The target was IS3 family transposase OrfB from Gammaproteobacteria: MKYVFIEKHQAEFSIKAMCRVLRVARSGWYTWCQRRTRISPRQQFRQHCDSVVLAAFTRSKQRYGAPRLTDELRAQGYPFNVKTVGQACAVRG

The starting binder was an antibody Fv, with VH and VL each numbered sequentially: VH: EVQLQESGPGLVKPSETLSLTCTVSGDSISYYVWNWIRQPPGRALEWMGYIDSNGNTYYSLSLRSRITISRDTSKNQYSLRLSSVTAADTAMYYCALGALLTRLLAYWGQGTTVTVSS VL: DIVLTQSPSSLSASVGDRVTITCRASESIGDDLFTYLHWFQQKPGKAPKLLIYLADTLKSGVPSRFSGSGSGTDFTLTISSLQPEDFATYYCQQSYSSPSTFGQGTKLEIK

In silico complex, binder last:
């Protein structure tokens, strides 16, 4: 399968070169990779939440606790609860 | 041939922000997962985090509160920011491109040393 | 997080010796397509150099005296006849799950 070959040999050849030689559309290979990602929807949500919370915490210069950050993020349209925000903040310590 | 080059200040004061840029040539960075790895002197390699082609980030737990990885695909570059640095952040810093599915770190930069000192 | 434990942590050997380094993963790191275990060689002051990827695939340009084997949780890097340029630190690395993790390293020194 040409997609498996492209993924396996990236230490040897660039994606551009392999797609050209194998006459494979890069979008087809990309889509095939995305279907096989090992990050679950739950992990993807947690990664997104952590990224957004840490950015907001940094902008506040680390002054806001989880309840205040949750209010701020909800005002920006993120559907996070205080527990989720608190977990992201607690890792920061 | 894909090549990576780290750039940025080699000396950073404690409590300030470490900032590095990785410039990629030979292929578009859009085809890879974009990683930062570091190695303190005499210590093992430490994966720091990545940003993917959709802009989603994943960071090591120990650095999560201080790290930001961002990208500029129009310049074929991605960047590392690490805030509130201490002497413990003194290390060799590498950028590396990972495969989309296997996450194999196929291409590495030569590395750049960052020293955190007054 | 998947912990990789290398054995031994350091090793002294002579030119011509057969050397075996092991890497044990805290959980299985393979699926129906790949085994996500890679081996790197690192010399002081240099970036890690990929030797073996996906458990047993030799990187182009790496001498055939290097080989990798294993599946599931137990993996081995073998150097069949040690050469002077092979004295370095060796790392295993898994890319199966995030965070990606490295073994602690195995330092191979001249006896």
């Amino acid at each position: 399968m040409k997609y498996v070959f492209i993924e396996k040999h990236q230490a040897e050849f660039s994606i551009k070169a392999m797609c050209r030689v194998l006459r494979v559309a890069r979008s087809g290979w990309y889509t095939w990779c995305q279907r096989r990602t090992r990050i679950s929807p739950r992990q993807q949500f947690r990664q997104h939440c952590d990224s957004v919370v840490l950015a907001a915490f940094t902008r506040s210069k680390q002054r806001y606790g989880a309840p205040r950050l949750t209010d701020e993020l909800r005002a920006q349209g993120y559907p996070f609860n205080v527990k989720t925000v608190g977990q992201a903040c607690a890792v920061r310590g | 041939e894909v090549q990576l080059q780290e750039s940025g200040p080699g000396l950073v004061k404690p409590s300030e922000t470490l900032s590095l840029t990785c410039t990629v040539s030979g292929d578009s960075i859009s085809y890879y997962v974009w990683n930062w790895i570091r190695q303190p002197p005499g210590r093992a390699l430490e994966w720091m985090g990545y940003i993917d082609s959709n802009g989603n980030t994943y960071y090591s737990l120990s650095l999560r509160s201080r790290i930001t990885i961002s990208r500029d695909t129009s310049k074929n570059q991605y960047s590392l920011r690490l805030s509130s640095v201490t002497a413990a952040d003194t290390a060799m810093y590498y950028c590396a491109l990972g495969a989309l599915l296997t996450r194999l770190l196929a291409y590495w930069g030569q590395g750049t040393t960052v020293t955190v000192s007054s | 997080d998947i912990v990789l434990t290398q054995s031994p942590s350091s090793l002294s050997a002579s030119v011509g010796d057969r050397v075996t380094i092991t890497c044990r993963a805290s959980e299985s790191i393979g699926d129906d397509l790949f085994t996500y275990l890679h081996w790197f060689q690192q010399k002081p002051g240099k970036a890690p150099k990929l030797l073996i990827y996906l458990a047993d695939t030799l990187k182009s340009g790496v001498p055939s005296r290097f080989s990798g084997s294993g599946s599931g949780t137990d993996f081995t890097l073998t150097i069949s006849s040690l050469q002077p340029e092979d004295f370095a630190t060796y790392y295993c690395q898994q890319s199966y799950s995030s965070p990606s993790t490295f073994g602690q390293g195995t330092k191979l020194e001249i006896k």

All structures and effects described here were predicted, and none was measured.

The first mutant was VH Leu100→Thr/Thr102→His. Both original CDR-H3 residues made backbone hydrogen bonds to target Glu7. The leucine also lay against target Trp29, Tyr30 and Cys33, and the threonine against Glu7. Under these mutations, predicted affinity fell, and the starting design remained the baseline. The mutant could not be placed reliably on the target. A polar threonine may have suited the aromatic patch poorly, but either mutation could have been responsible.

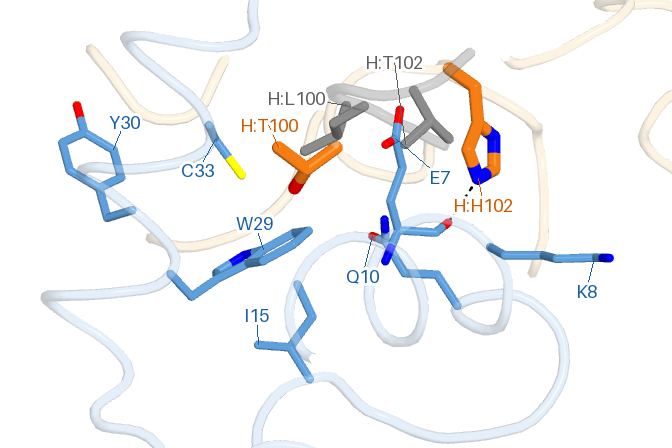
VH Leu100→Thr/Thr102→His, with old side chains in gray, new ones in orange, and target residues including Glu7, Trp29, Tyr30 and Cys33 in blue. These views use one predicted model apiece and draw its polar contacts as dashes; the text goes by what most predictions agree on, which may be fewer bonds.

VL Tyr53→Asp changed a framework residue that touched target Ala11 and hydrogen-bonded to Glu12. Carrying it, the binder was predicted to attach less firmly. No dependable binding geometry emerged. Aspartate probably gave up the ring's packing while bringing a negative charge close to target Glu12.

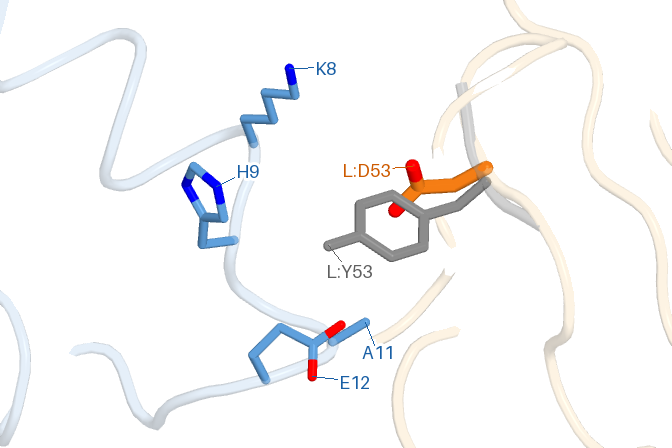
VL Tyr53→Asp beside target Lys8, His9, Ala11 and Glu12.

VH Thr102→Lys replaced the threonine that rested on target Glu7 and bonded to it through the backbone. For this mutant, modelled binding deteriorated, and its position on the target was uncertain. Although lysine could in principle pair with the glutamate, a compact, β-branched residue may have been better at holding the loop's backbone against it.

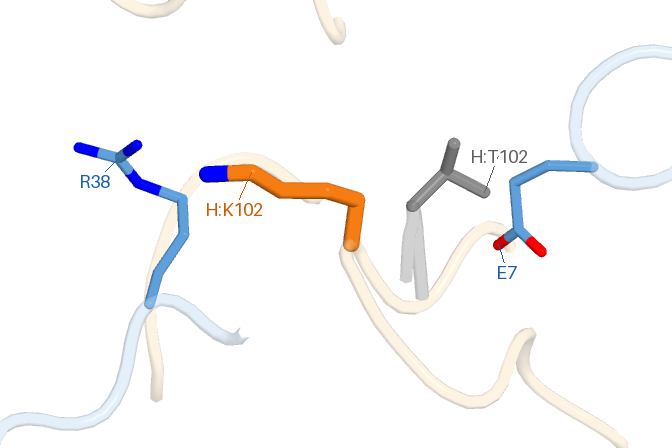
VH Thr102→Lys with target Glu7 and Arg38.

VL Lys59→Trp altered a CDR-L2 lysine that formed a salt bridge with target Glu12, touched Ala11 and hydrogen-bonded to the Ala11 backbone. Under this mutation, computed affinity moved downward. The new contacts could not be established, but a bulky, neutral indole cannot make a salt bridge, and that loss was a likely cause.

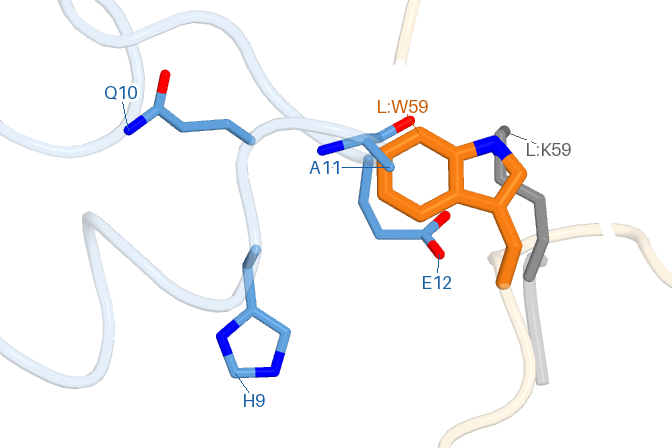
VL Lys59→Trp near target His9, Gln10, Ala11 and Glu12.

VH Tyr32→Trp/VL Asp31→Thr changed a CDR-H1 tyrosine that lay against target Ile15 and a CDR-L1 aspartate that paired with target Arg38. With both mutations, the binder was expected to hold the target less firmly. There was no trustworthy model of the complex. Crowding by the larger ring and loss of the salt bridge were both plausible, and neither mutation was tried alone.

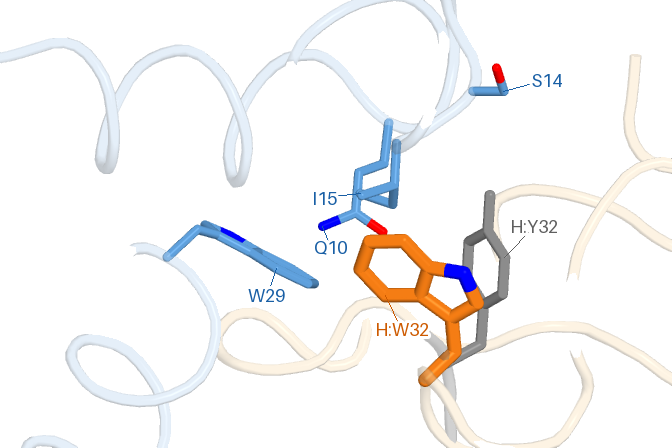
VH Tyr32→Trp among target Gln10, Ser14, Ile15 and Trp29.

VH Tyr32→Arg/Leu101→Ser replaced the same tyrosine on target Ile15, together with a CDR-H3 leucine that contacted target Glu7, Trp32, Cys33 and Arg36. For this mutant, predicted binding persisted about unchanged, and the baseline was kept. The arginine still touched Ile15. The serine retained the leucine's backbone hydrogen bond to Glu7 and its contacts with Glu7 and Cys33, but no longer reached Trp32 or Arg36. Elsewhere, VH Tyr31 lost contact with target Trp29 and VH Leu100 lost its bond to Glu7. New contacts from VH Leu61 to target Arg42 and Arg46, and from VH Arg64 to target Arg46, may have offset these losses.

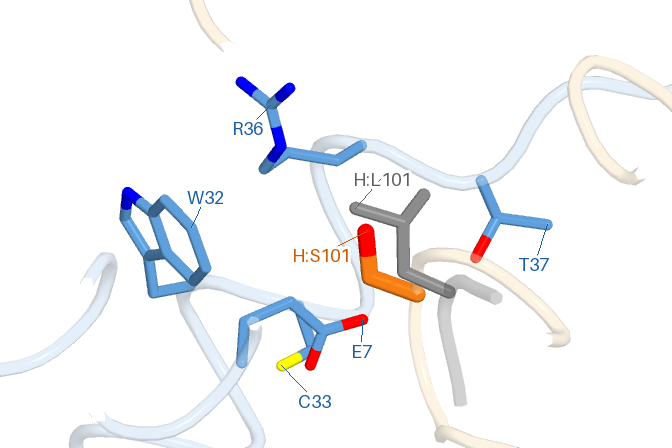
VH Leu101→Ser with target Glu7, Trp32, Cys33, Arg36 and Thr37.

VL Phe34→Asn/Leu58→Ala removed a CDR-L1 ring that sat on target Val4 and Glu7, and shortened a CDR-L2 leucine that only grazed target Glu12. Under this pair, predicted affinity declined, and no clear binding mode was found. Losing the ring's nonpolar cover of the target helix seemed the likelier cause, although the two effects were not separated.

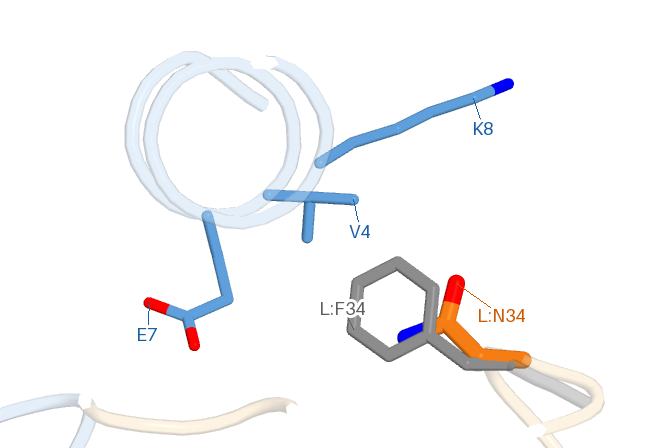
VL Phe34→Asn beside target Val4, Glu7 and Lys8.

VH Leu100→Val shortened the side chain lying on target Trp29, Tyr30 and Cys33, at a position whose backbone bonded to Glu7. Carrying valine, the binder was predicted to attach more firmly, and this mutant became the baseline. Valine kept all three packing partners, while its backbone hydrogen bond moved to target Gln10. VH Tyr32 gained contact with Gln10 and a hydrogen bond to the target Ile15 backbone, and VH Tyr58 reached target Ile39. In exchange, VH Tyr31 left Trp29 and VH Asn54 lost its bond to Tyr30. The smaller hydrophobic residue perhaps let the neighbouring loops settle more closely.

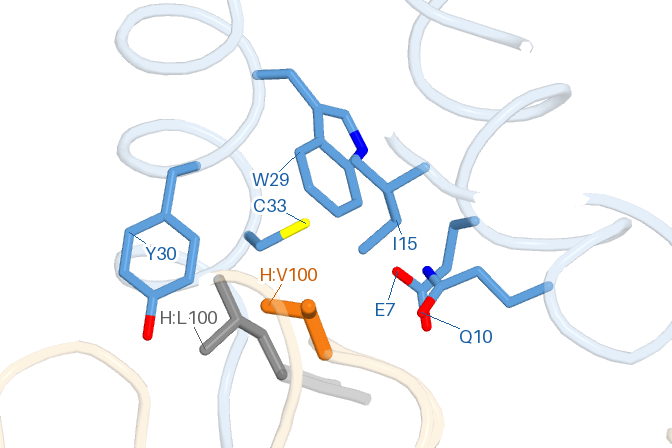
VH Leu100→Val with target Glu7, Gln10, Trp29, Tyr30 and Cys33.

VH Tyr31→Lys changed a CDR-H1 residue that leaned on target Ile15 and Arg26. For this mutant, computed binding deteriorated sharply against the new baseline. The complex could not be modelled with confidence. Lysine removed the ring and placed a positive charge near Arg26, so repulsion was a reasonable explanation.

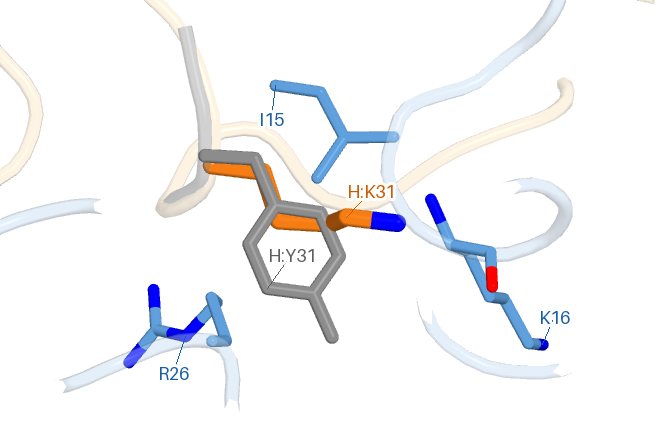
VH Tyr31→Lys near target Ile15, Lys16 and Arg26.

VL Phe34→Leu replaced the ring that now covered target Val4, Glu7 and Lys8. Under this single mutation, predicted affinity dropped steeply, with no reliable placement of the binder. Hydrophobic character alone was apparently insufficient here. The broad, flat face of phenylalanine may have spanned this turn of the helix in a way that a branched leucine could not.

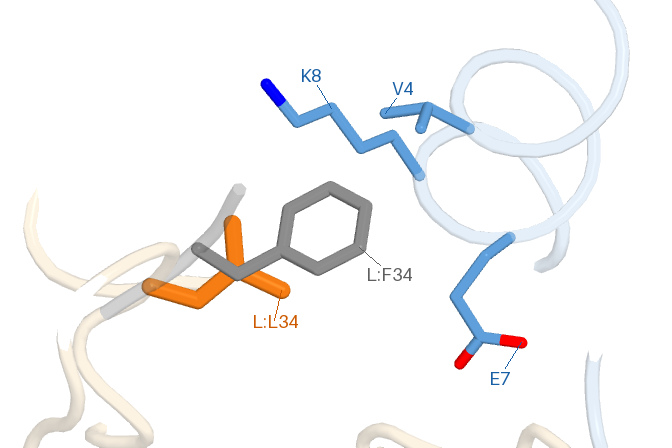
VL Phe34→Leu against target Val4, Glu7 and Lys8.

VH Ser53→Tyr/VL Thr57→Gln enlarged a CDR-H2 serine that touched target Tyr30 and a CDR-L2 threonine that scarcely reached target Lys8. Carrying both, the binder was expected to attach more firmly, and the pair joined the baseline. The new tyrosine lay against Tyr30, the glutamine made fuller contact with Lys8, and the backbone of VH Tyr31 gained a hydrogen bond to Tyr30. The larger side chains probably filled space at two separate parts of the interface, but the gain could not be assigned to either one.

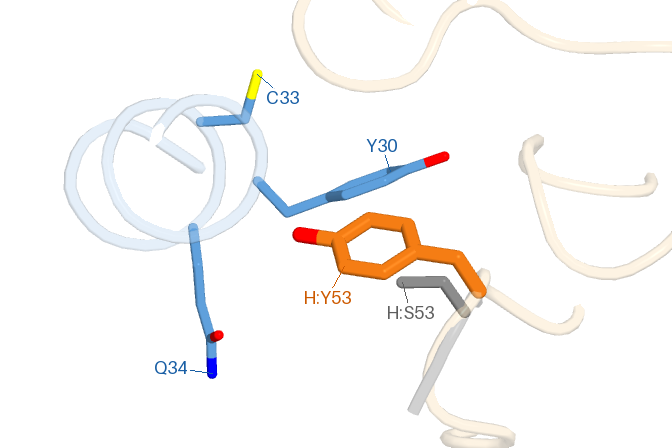
VH Ser53→Tyr beside target Tyr30, Cys33 and Gln34.

VH Leu101→Arg put a positive charge in place of the leucine that lay among target Glu7, Trp32, Cys33 and Arg36. For this mutant, modelled binding worsened. The binder shifted, and the arginine made backbone-mediated hydrogen bonds with target Arg36 and Arg38 while sitting close to their positive charges. The position lost its Trp32 contact and its backbone bond to Glu7. VL gained contacts with target Arg38 and Glu12, but VH Tyr32 left target Gln10, and VH Tyr58 left target Ile39 and Gln47. Repulsion and lost packing probably outweighed the additions.

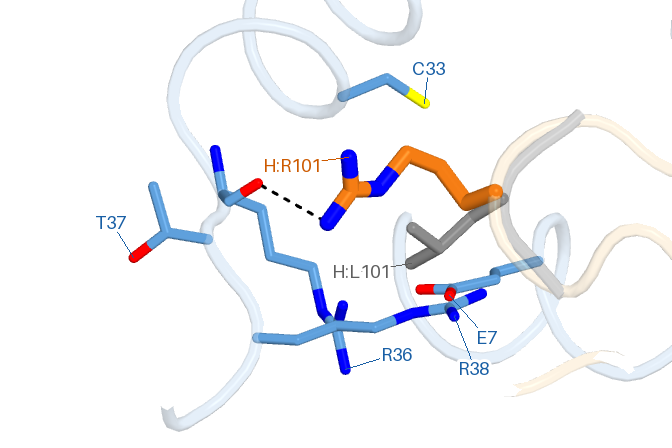
VH Leu101→Arg with target Glu7, Cys33, Arg36, Thr37 and Arg38.

VH Tyr31→Asp replaced a tyrosine that by then both touched and hydrogen-bonded to target Arg26, with its backbone bonded to target Tyr30. Under this mutation, predicted affinity moved upward, and the mutant became the baseline. The aspartate formed a salt bridge with Arg26, hydrogen-bonded to Tyr30 and touched target Ile15. The backbones of VH Ser30 and VH Tyr32 gained bonds to Arg26 and Tyr30 respectively, while VL Asp31 lost its packing against target Arg38. Taken with the earlier lysine mutant, this suggested that charge complementarity with Arg26 mattered more here than an aromatic ring.

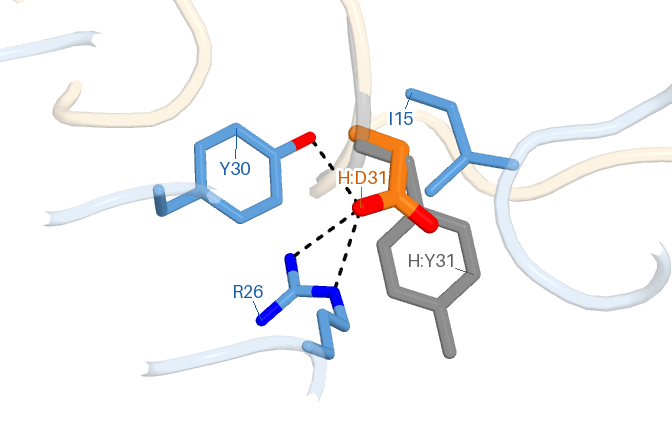
VH Tyr31→Asp with target Ile15, Arg26 and Tyr30.

VH Leu101→Asp introduced a negative charge where leucine contacted target Glu7, Trp32 and Arg36 and made a backbone bond to Glu7. Carrying it, the binder was predicted to attach far less firmly, and no convincing complex emerged. Despite the nearby Arg36, a carboxylate was probably costly to bury beside Trp32 and Glu7. Serine had been tolerated in a double mutant and arginine had scored below leucine, so charge seemed a greater problem here than reduced size.

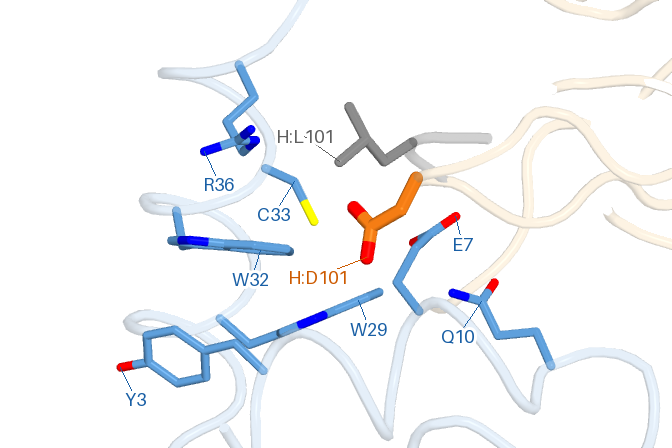
VH Leu101→Asp among target Glu7, Trp29, Trp32, Cys33 and Arg36.

VL Asp32→Gln neutralised a CDR-L1 residue that formed a salt bridge with target Arg36. For this mutant, computed binding stayed about the same, and the baseline kept its aspartate. The glutamine had no lasting contact with the target, while VL Tyr53 gained packing against target Glu12. The bridge may have contributed little, as is common when water competes for both charges, or the new contact may have compensated.

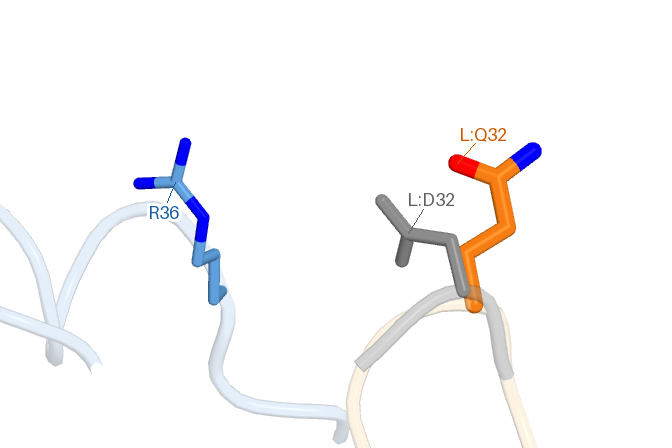
VL Asp32→Gln near target Arg36.

VH Tyr58→Pro removed a CDR-H2 ring that rested on target Ile39 and Gln47. Under this mutation, predicted affinity hardly moved, and the mutation was not carried forward. Proline made no persistent contact with the target, which suggested that the tyrosine's contacts had added little.

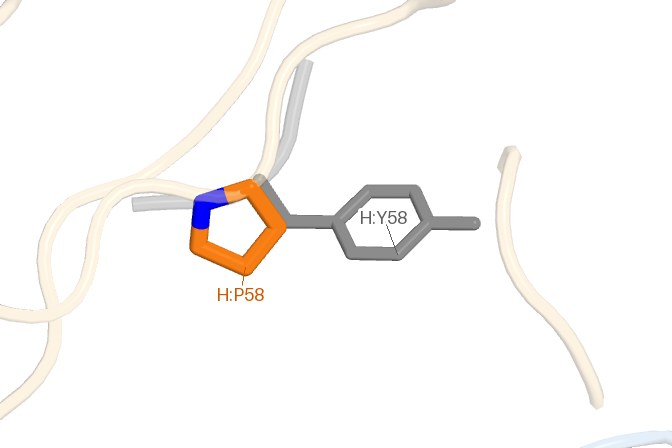
VH Tyr58→Pro, with no target residue close enough to be drawn.

The best design carried VH Tyr31→Asp/Ser53→Tyr/Leu100→Val and VL Thr57→Gln. It was predicted to bind far better than the starting design, with moderate confidence in the modelled interface. Its sequence was: VH: EVQLQESGPGLVKPSETLSLTCTVSGDSISDYVWNWIRQPPGRALEWMGYIDYNGNTYYSLSLRSRITISRDTSKNQYSLRLSSVTAADTAMYYCALGAVLTRLLAYWGQGTTVTVSS VL: DIVLTQSPSSLSASVGDRVTITCRASESIGDDLFTYLHWFQQKPGKAPKLLIYLADQLKSGVPSRFSGSGSGTDFTLTISSLQPEDFATYYCQQSYSSPSTFGQGTKLEIK

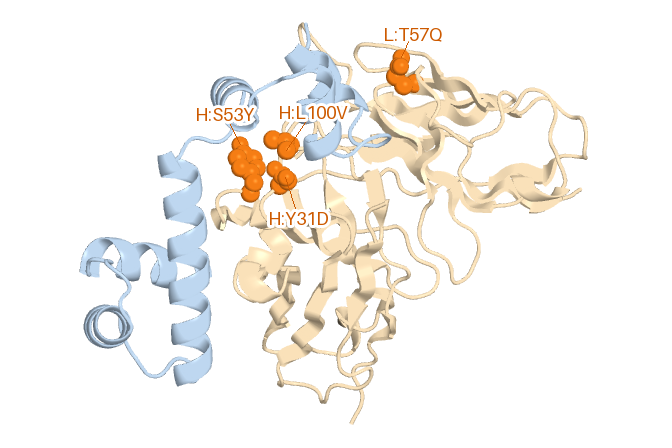
The whole final complex, with the target in pale blue, the binder in pale orange, and side chains that differ from the start as orange spheres.

Overall, the predictions favored a binder whose CDR-H3 backbone hydrogen-bonded to target Glu7 and Gln10 while uncharged side chains packed around those bonds. This meant a compact hydrophobic VH Val100 on target Trp29, Tyr30 and Cys33, VH Leu101 on target Trp32 and Arg36, and VH Thr102 on Glu7. Nearby, they favored an acidic VH Asp31 facing target Arg26. In VL, they favored aromatic Phe34 over target Val4, Glu7 and Lys8, with the hydrogen-bonding ring of VL Tyr53 and the positive VL Lys59 at target Ala11 and Glu12. The larger VH Tyr53 and VL Gln57, on target Tyr30 and Lys8, were supported only as a pair. VL Asp32 and VH Tyr58 could each be replaced with little predicted effect.

The mutations to avoid, according to the predictions, were a charge of either sign at VH 101, lysine at VH 31 or VH 102, aspartate at VL 53, tryptophan at VL 59, and loss of the aromatic ring at VL 34.